Engineer: The target is a response regulatory domain-containing protein from Candidatus Thermoplasmatota: MDKRIMVVDDDPDILIAIRKIFEIEGFEVFTVDSGMDCIKELERGFKGIILMDIMMPFMDGWDTIEEILKRGLNKNVVISIITANGSPDNEKMKGLQSLIFDYIIKPFDIDQLISNVKDMIAM

The starting nanobody, numbered sequentially along its chain, is: EVQLVESGGGLVQPGGSLRLSCAASGVTSSTDIMGWFRQAPGKGREFVATHFIGRYSSRTNYADSVKGRFTISRDNAGNSVYLQMNSLRAEDTAVYYCLFLAIDTSYGLYAYEYWGQGTQVTVSS

Computed backbone of the complex, before any changes:
Amino acid sequence: MDKRIMVVDDDPDILIAIRKIFEIEGFEVFTVDSGMDCIKELERGFKGIILMDIMMPFMDGWDTIEEILKRGLNKNVVISIITANGSPDNEKMKGLQSLIFDYIIKPFDIDQLISNVKDMIAM
Amino acid sequence: EVQLVESGGGLVQPGGSLRLSCAASGVTSSTDIMGWFRQAPGKGREFVATHFIGRYSSRTNYADSVKGRFTISRDNAGNSVYLQMNSLRAEDTAVYYCLFLAIDTSYGLYAYEYWGQGTQVTVSS
Repeated sequence: MDKRIMVVDDDPDILIAIRKIFEIEGFEVFTVDSGMDCIKELERGFKGIILMDIMMPFMDGWDTIEEILKRGLNKNVVISIITANGSPDNEKMKGLQSLIFDYIIKPFDIDQLISNVKDMIAM
Repeated sequence: EVQLVESGGGLVQPGGSLRLSCAASGVTSSTDIMGWFRQAPGKGREFVATHFIGRYSSRTNYADSVKGRFTISRDNAGNSVYLQMNSLRAEDTAVYYCLFLAIDTSYGLYAYEYWGQGTQVTVSS
């Protein structure tokens, strides 16, 4: 898979830091601060890795993943979820969990963040 | 404040070797990426090699164009990075810049970039 990553998080400091880290590691980096902007990039033809924060206002990360599936935009992407605790579990999320490669726990362990992304690229 | 001093550039014939050094001072971070980027005349700055140090591991990463010819390493204190360049080619001619990226996870995720002034490498017969 090409070294292309989209980070979806409403915290601008997270977006800035992840861009710096992965651009230095040779990635093409896309940063968006909302689920709707993530959808727009997918509709424009984004292919690659998505790091999706769950806790976003108005359209959370699970809402965003559900919309990706509804629009058939999930075929050329690999998605990992960013969460402060383990993945929330409910009926809606059980239907969506099969689309998730892995879960990235905050506060970030940078060793594990880089390792997760490398494993996603190897898909 | 972090400051970077590069050295070791120069003129070398094709097939020759050079070793670049970069010393970082003012470092307070224990998790970081150090590395080398290069810029040939009329071109953008290009990734060459990085050396990541984390809590549990360290990793190196190389541009495809230099794999097998260049080796990045760090001293035991982690404040200096080296680039051993073997089997040099004309296309390796560039200004080589040292990079230090300090990574702070104490209150989220923050990254701070520091760049050296560059050292010229010229490969010519």

Analyst: All structures and binding effects here are computed predictions, not measurements.

Engineer: What does G54Q do in CDR2?

Analyst: Predicted binding is reduced. The binder's G54 only grazes target D111, and with glutamine the complex cannot be modelled reliably. The loop may need glycine's small size or backbone freedom. The starting design remains the parent.

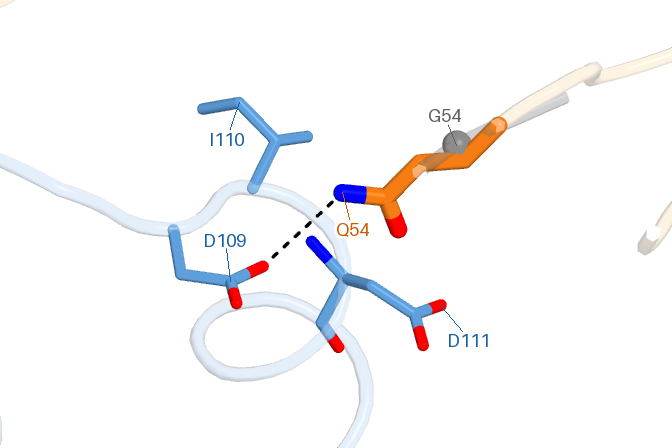
G54Q near target D109, I110 and D111, with the old side chain gray, the new one orange and target residues blue. Here and below, any dashes link polar atoms that lie close in one sampled model; the text goes by what most predictions agree on, which may be fewer bonds.

Engineer: And I103F, in CDR3?

Analyst: The modelled interface improves, making this the new parent. Both side chains rest against target I21 and I110, but the flat ring probably fills this hydrophobic patch better. Binder R55 and R59 also gain salt bridges to target D109 and D111, respectively, and binder L109 reaches target I110. Meanwhile, binder F37 leaves target I24, and binder T50 and N61 lose hydrogen bonds to target E25 and its backbone, respectively.

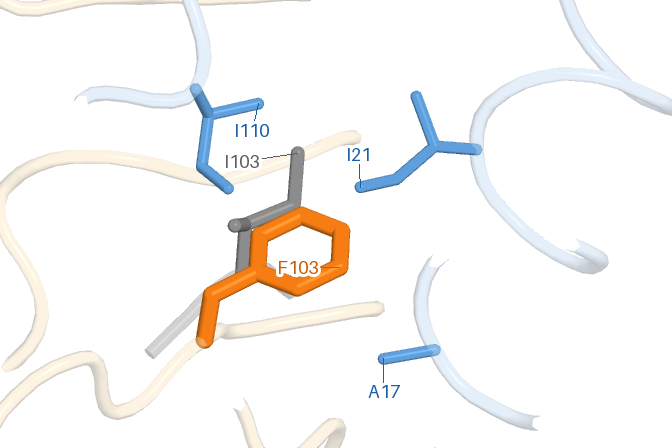
I103F beside target A17, I21 and I110.

Engineer: What about F103H at that same position?

Analyst: It is predicted to bind much worse, so F103 stays. No dependable binding arrangement emerges. Histidine is also a ring, but its polar nitrogens are presumably a poor match for target I21 and I110, whose side chains offer no hydrogen bonds.

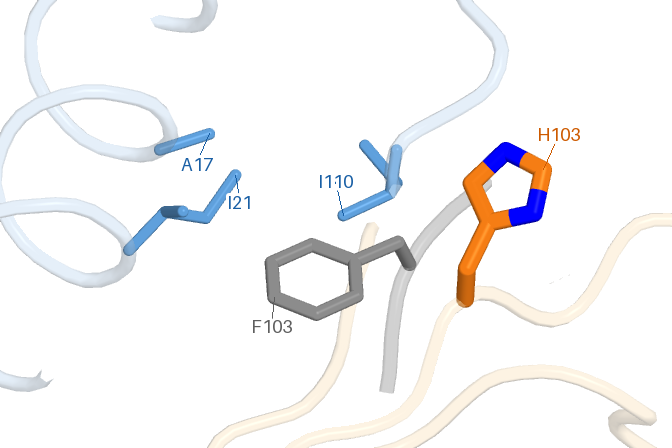
F103H laid onto the parent's pose, with target A17, I21 and I110.

Engineer: How does E113D in CDR3 compare?

Analyst: It is expected to reduce affinity, and the parent keeps E113. Either acid forms a salt bridge with target K20, and binder R59 even gains one with target E25. The contacts don't explain the loss, though the shorter aspartate may reach the lysine less comfortably.

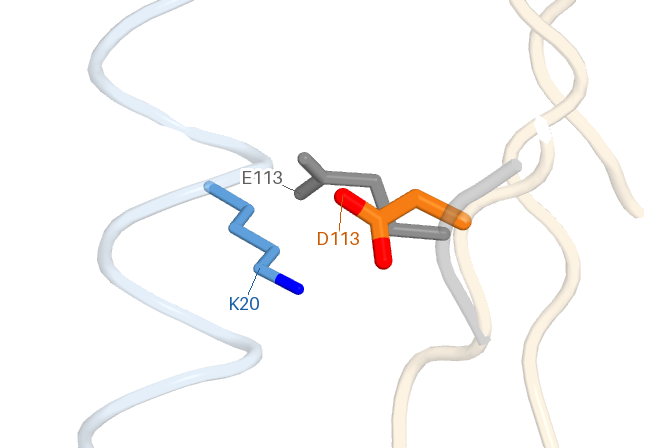
E113D beside target K20.

Engineer: What happens with T31N+F52V, spanning CDR1 and CDR2?

Analyst: Predicted binding is improved, and both mutations carry forward. N31 keeps threonine's contact with target I110 and adds a hydrogen bond to its backbone. The smaller V52 gives up I110 but still touches target D111 and I114.

Nearby, binder I33 shifts from target I24 to I110, and binder R55 trades its salt bridge with target D109 for a backbone hydrogen bond. Binder R59 gains a hydrogen bond to the backbone of target D111, while binder Y56 loses its backbone bond to that residue. This design alone cannot tell us which mutation deserves the credit.

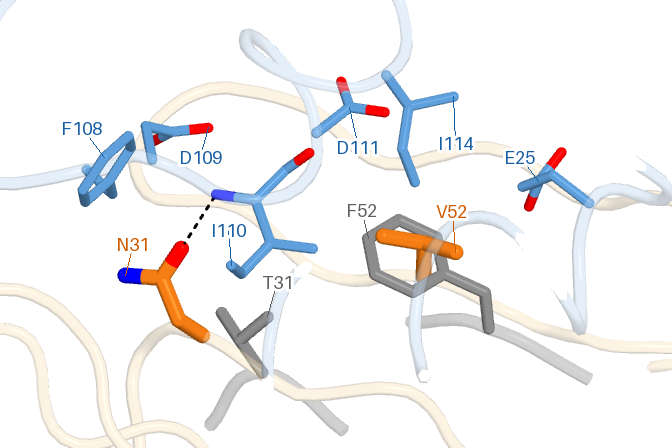
T31N+F52V with target D109, I110, D111 and I114.

Engineer: How does L99V in CDR3 fare?

Analyst: The modelled interface deteriorates sharply, so L99 stays. Leucine lies against target I24, whereas valine makes no consistent contact with the target. Binder R59 also loses its hydrogen bond to the backbone of target D111. Valine is still hydrophobic, but is probably too short here.

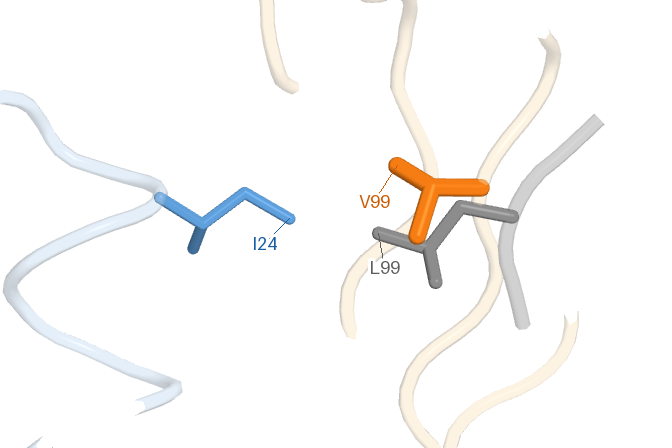
L99V beside target I24.

Engineer: What about I33F+S58N, in CDR1 and CDR2?

Analyst: This design is predicted to bind far worse and is dropped. In the parent, I33 touches target I110 and S58 just brushes target D111. With both enlarged, the binder's placement becomes uncertain. The ring at 33 might crowd the interface, but its effect cannot be separated from that of N58.

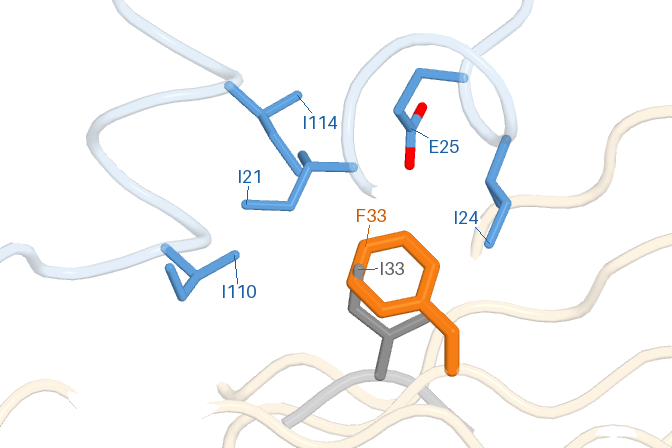
I33F with target I21, I24, E25, I110 and I114.

Engineer: Suppose we combine V52Y+F103I?

Analyst: Predicted binding is greatly reduced, and the parent stands. Y52 keeps target D111 and I114, adds I110 and hydrogen-bonds to D111, while I103 still meets target I21 and I110. Binder I33, R55 and R59 gain contacts with target I24, D111 and K118, respectively. However, binder N31 and I33 both lose target I110, including N31's hydrogen bond. Tyrosine may displace CDR1, but isoleucine was already the less favored residue at 103, so either mutation could contribute.

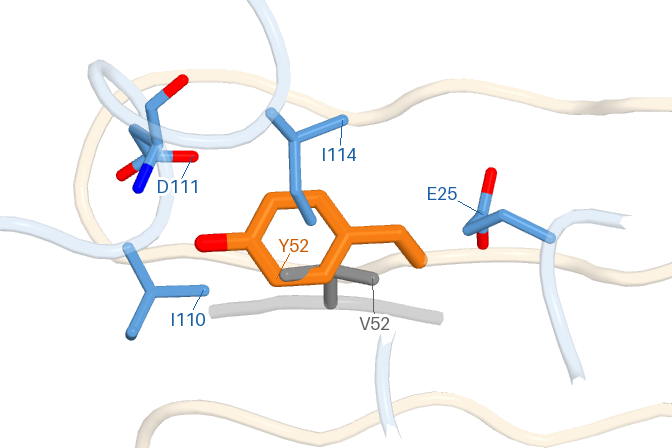
V52Y with target E25, I110, D111 and I114.

Engineer: What does R55S do in CDR2?

Analyst: It is expected to enhance affinity and becomes part of the parent. Serine preserves the backbone hydrogen bond to target D109, which doesn't require arginine's side chain. Binder I33 loses target I110 and binder R59 loses target S115, so the contacts don't account for the gain. A long, flexible arginine that no longer forms a salt bridge may simply have little to offer.

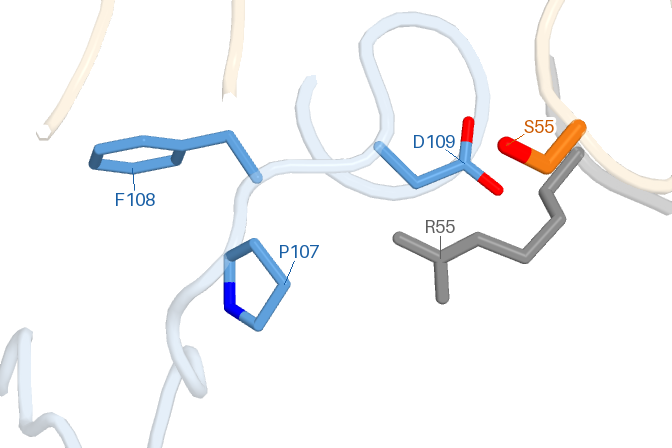
R55S near target P107, F108 and D109.

Engineer: And G108N+L109K, in the binder's CDR3?

Analyst: The modelled interface deteriorates badly, with no trustworthy placement of the binder, so neither is kept. In the parent, G108 skims target I14 and F108, and L109 nestles against target A17 and F108. Lysine would bring a charge onto that nonpolar surface, and asparagine might crowd or reshape the loop. Either could be responsible.

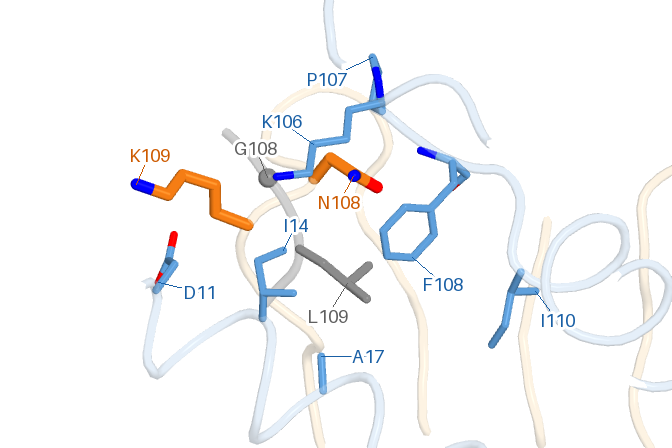
G108N+L109K with target I14, A17, F108 and I110.

Engineer: How does F103W compare with the parent?

Analyst: It is predicted to bind much worse, and F103 is retained. Phenylalanine now sits against target A17, I21 and I110, while tryptophan yields no convincing complex. Taken with isoleucine and histidine, this suggests a site that suits a nonpolar ring but has limited room.

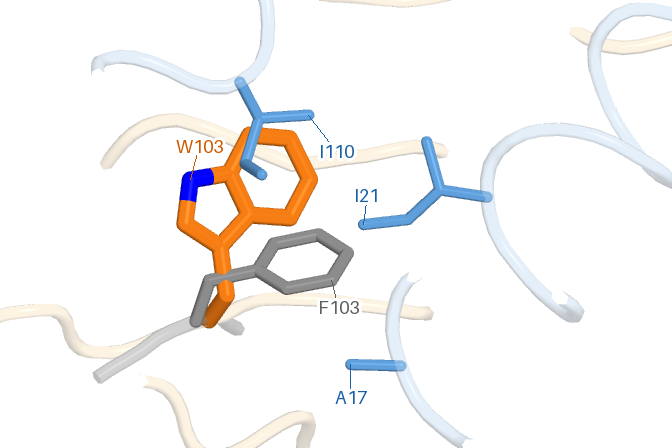
F103W beside target A17, I21 and I110.

Engineer: What comes of T105V+L109F in CDR3?

Analyst: The pair is expected to reduce affinity greatly and is not carried forward. Binder F109 keeps target A17 and F108 and spreads onto I14, I21 and I110. Binder V105, though, loses threonine's contact with target F108 and only grazes P107. The broader hydrophobic coverage does not rescue the design, and the loss cannot be assigned to one mutation.

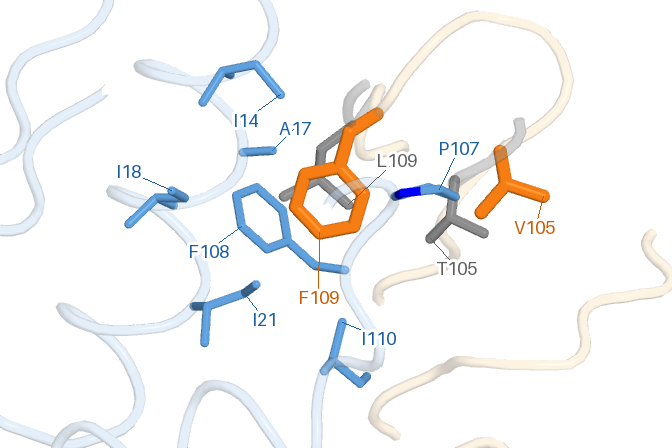
T105V+L109F with target I14, A17, I21, P107, F108 and I110.

Engineer: What about S55Y+R59W in CDR2?

Analyst: Predicted binding falls steeply, and the complex is too uncertain to show new contacts. The parent's S55 makes a backbone hydrogen bond to target D109. Its R59 forms a salt bridge with target D111 and leans on I114, although it lies near the like-charged K118. Tryptophan would remove that repulsion but also the salt bridge, and either large ring might fit poorly. S55 and R59 stay.

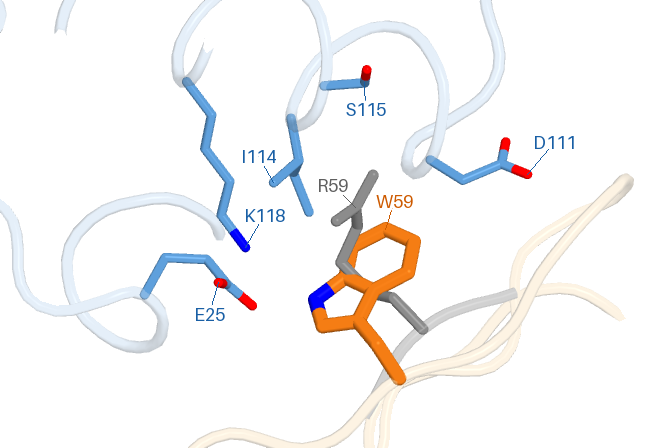
R59W with target E25, D111, I114, S115 and K118.

Engineer: And F103I+L109I, both in CDR3?

Analyst: This design is predicted to bind far worse, leaving the parent in place. Binder I103 keeps target I21 and I110 but loses A17. Binder I109 keeps target A17 and F108 and adds D13 and I14. Elsewhere, binder I33 gains target I24 and I110, and binder T50 hydrogen-bonds to target E25.

Against that, binder R59 leaves target I114, binder T105 leaves target F108, and binder E113 loses its salt bridge to target K20. The isoleucines may reseat CDR3, though L109I's own share is unknown.

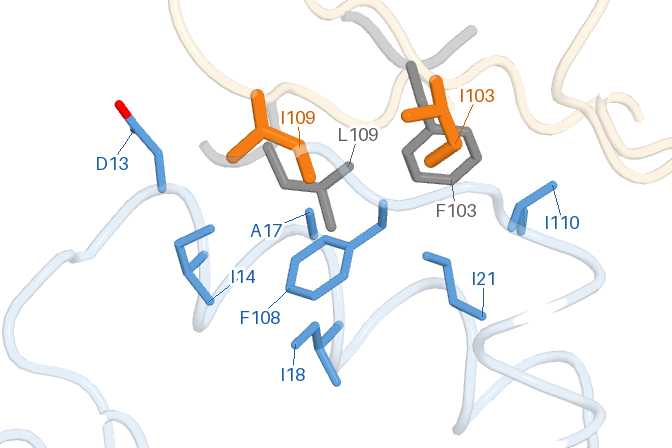
F103I+L109I with target D13, I14, A17, I21, F108 and I110.

Engineer: How does V52K in CDR2 fare?

Analyst: Predicted binding is strongly reduced, so V52 stays. In this parent, valine touches target I110, D111 and I114, whereas lysine gives no reliable model of the complex. Although D111 is acidic, a long, charged side chain probably sits badly between the isoleucines.

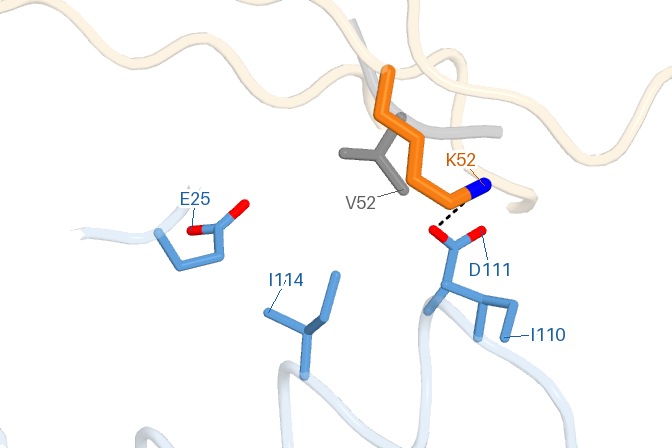
V52K with target E25, I110, D111 and I114.

Engineer: What happens with N31T, restoring the starting residue in CDR1?

Analyst: The modelled interface deteriorates markedly, and N31 is kept. Threonine still touches target I110 but lacks the hydrogen bond to its backbone. Binder V52 also loses target D111, binder S55 loses its hydrogen bond to target D109, and binder R59 loses its salt bridge to target D111. This isolates asparagine's value in the current parent and suggests that it helps hold CDR2 in position.

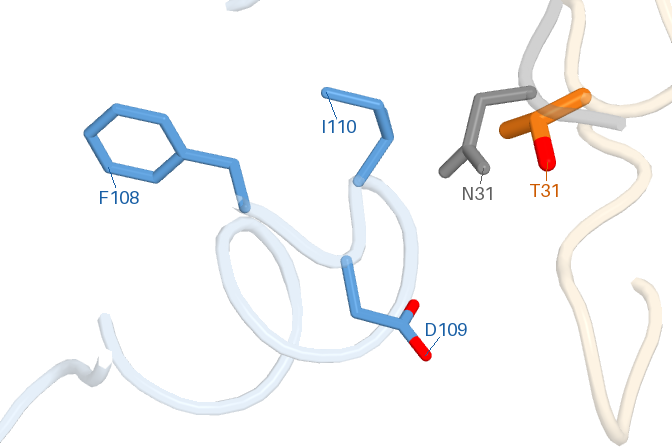
N31T beside target F108, D109 and I110.

Engineer: Which design is best overall?

Analyst: The one carrying T31N+F52V+R55S+I103F, which is predicted to bind far better than the start and has a confidently modelled interface: EVQLVESGGGLVQPGGSLRLSCAASGVTSSNDIMGWFRQAPGKGREFVATHVIGSYSSRTNYADSVKGRFTISRDNAGNSVYLQMNSLRAEDTAVYYCLFLAFDTSYGLYAYEYWGQGTQVTVSS

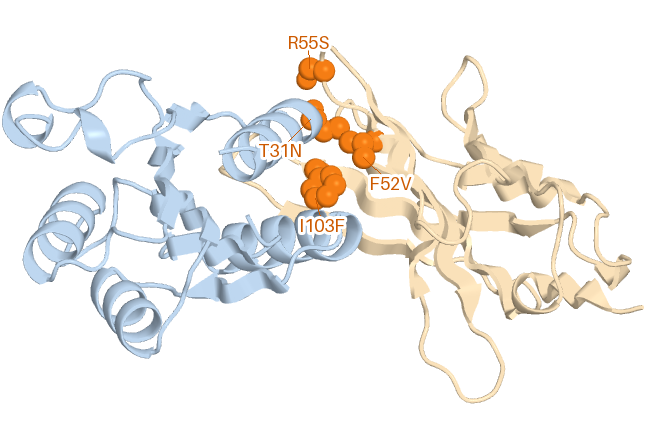
The final complex, with the target pale blue, the binder pale orange and the side chains that differ from the start as orange spheres.

Engineer: So what does this target want from a binder?

Analyst: The predictions favor closely fitting nonpolar side chains on the surface formed by target A17, I21, F108, I110 and I114. Phenylalanine is the best residue tried at binder 103, supported by binder V52, T105 and L109. Leucine is preferred over valine at binder 99, even though it shows no steady contact in the final model.

Around that patch, they favor well-placed polar groups: asparagine at binder 31 for the backbone of target I110, a small serine at 55 whose backbone meets target D109, and glutamate at 113 for target K20. Binder S57 and R59 engage target D111, and binder N61 hydrogen-bonds to target E25.

They disfavor histidine or tryptophan at binder 103, lysine at 52, glutamine in place of G54, and the shorter substitutes tried at 99 and 113. Designs with aromatic rings at binder 33, 55, 59 or 109, or lysine at 109, are also predicted to bind much worse, but those mutations appear only in pairs, so the case against each is less certain.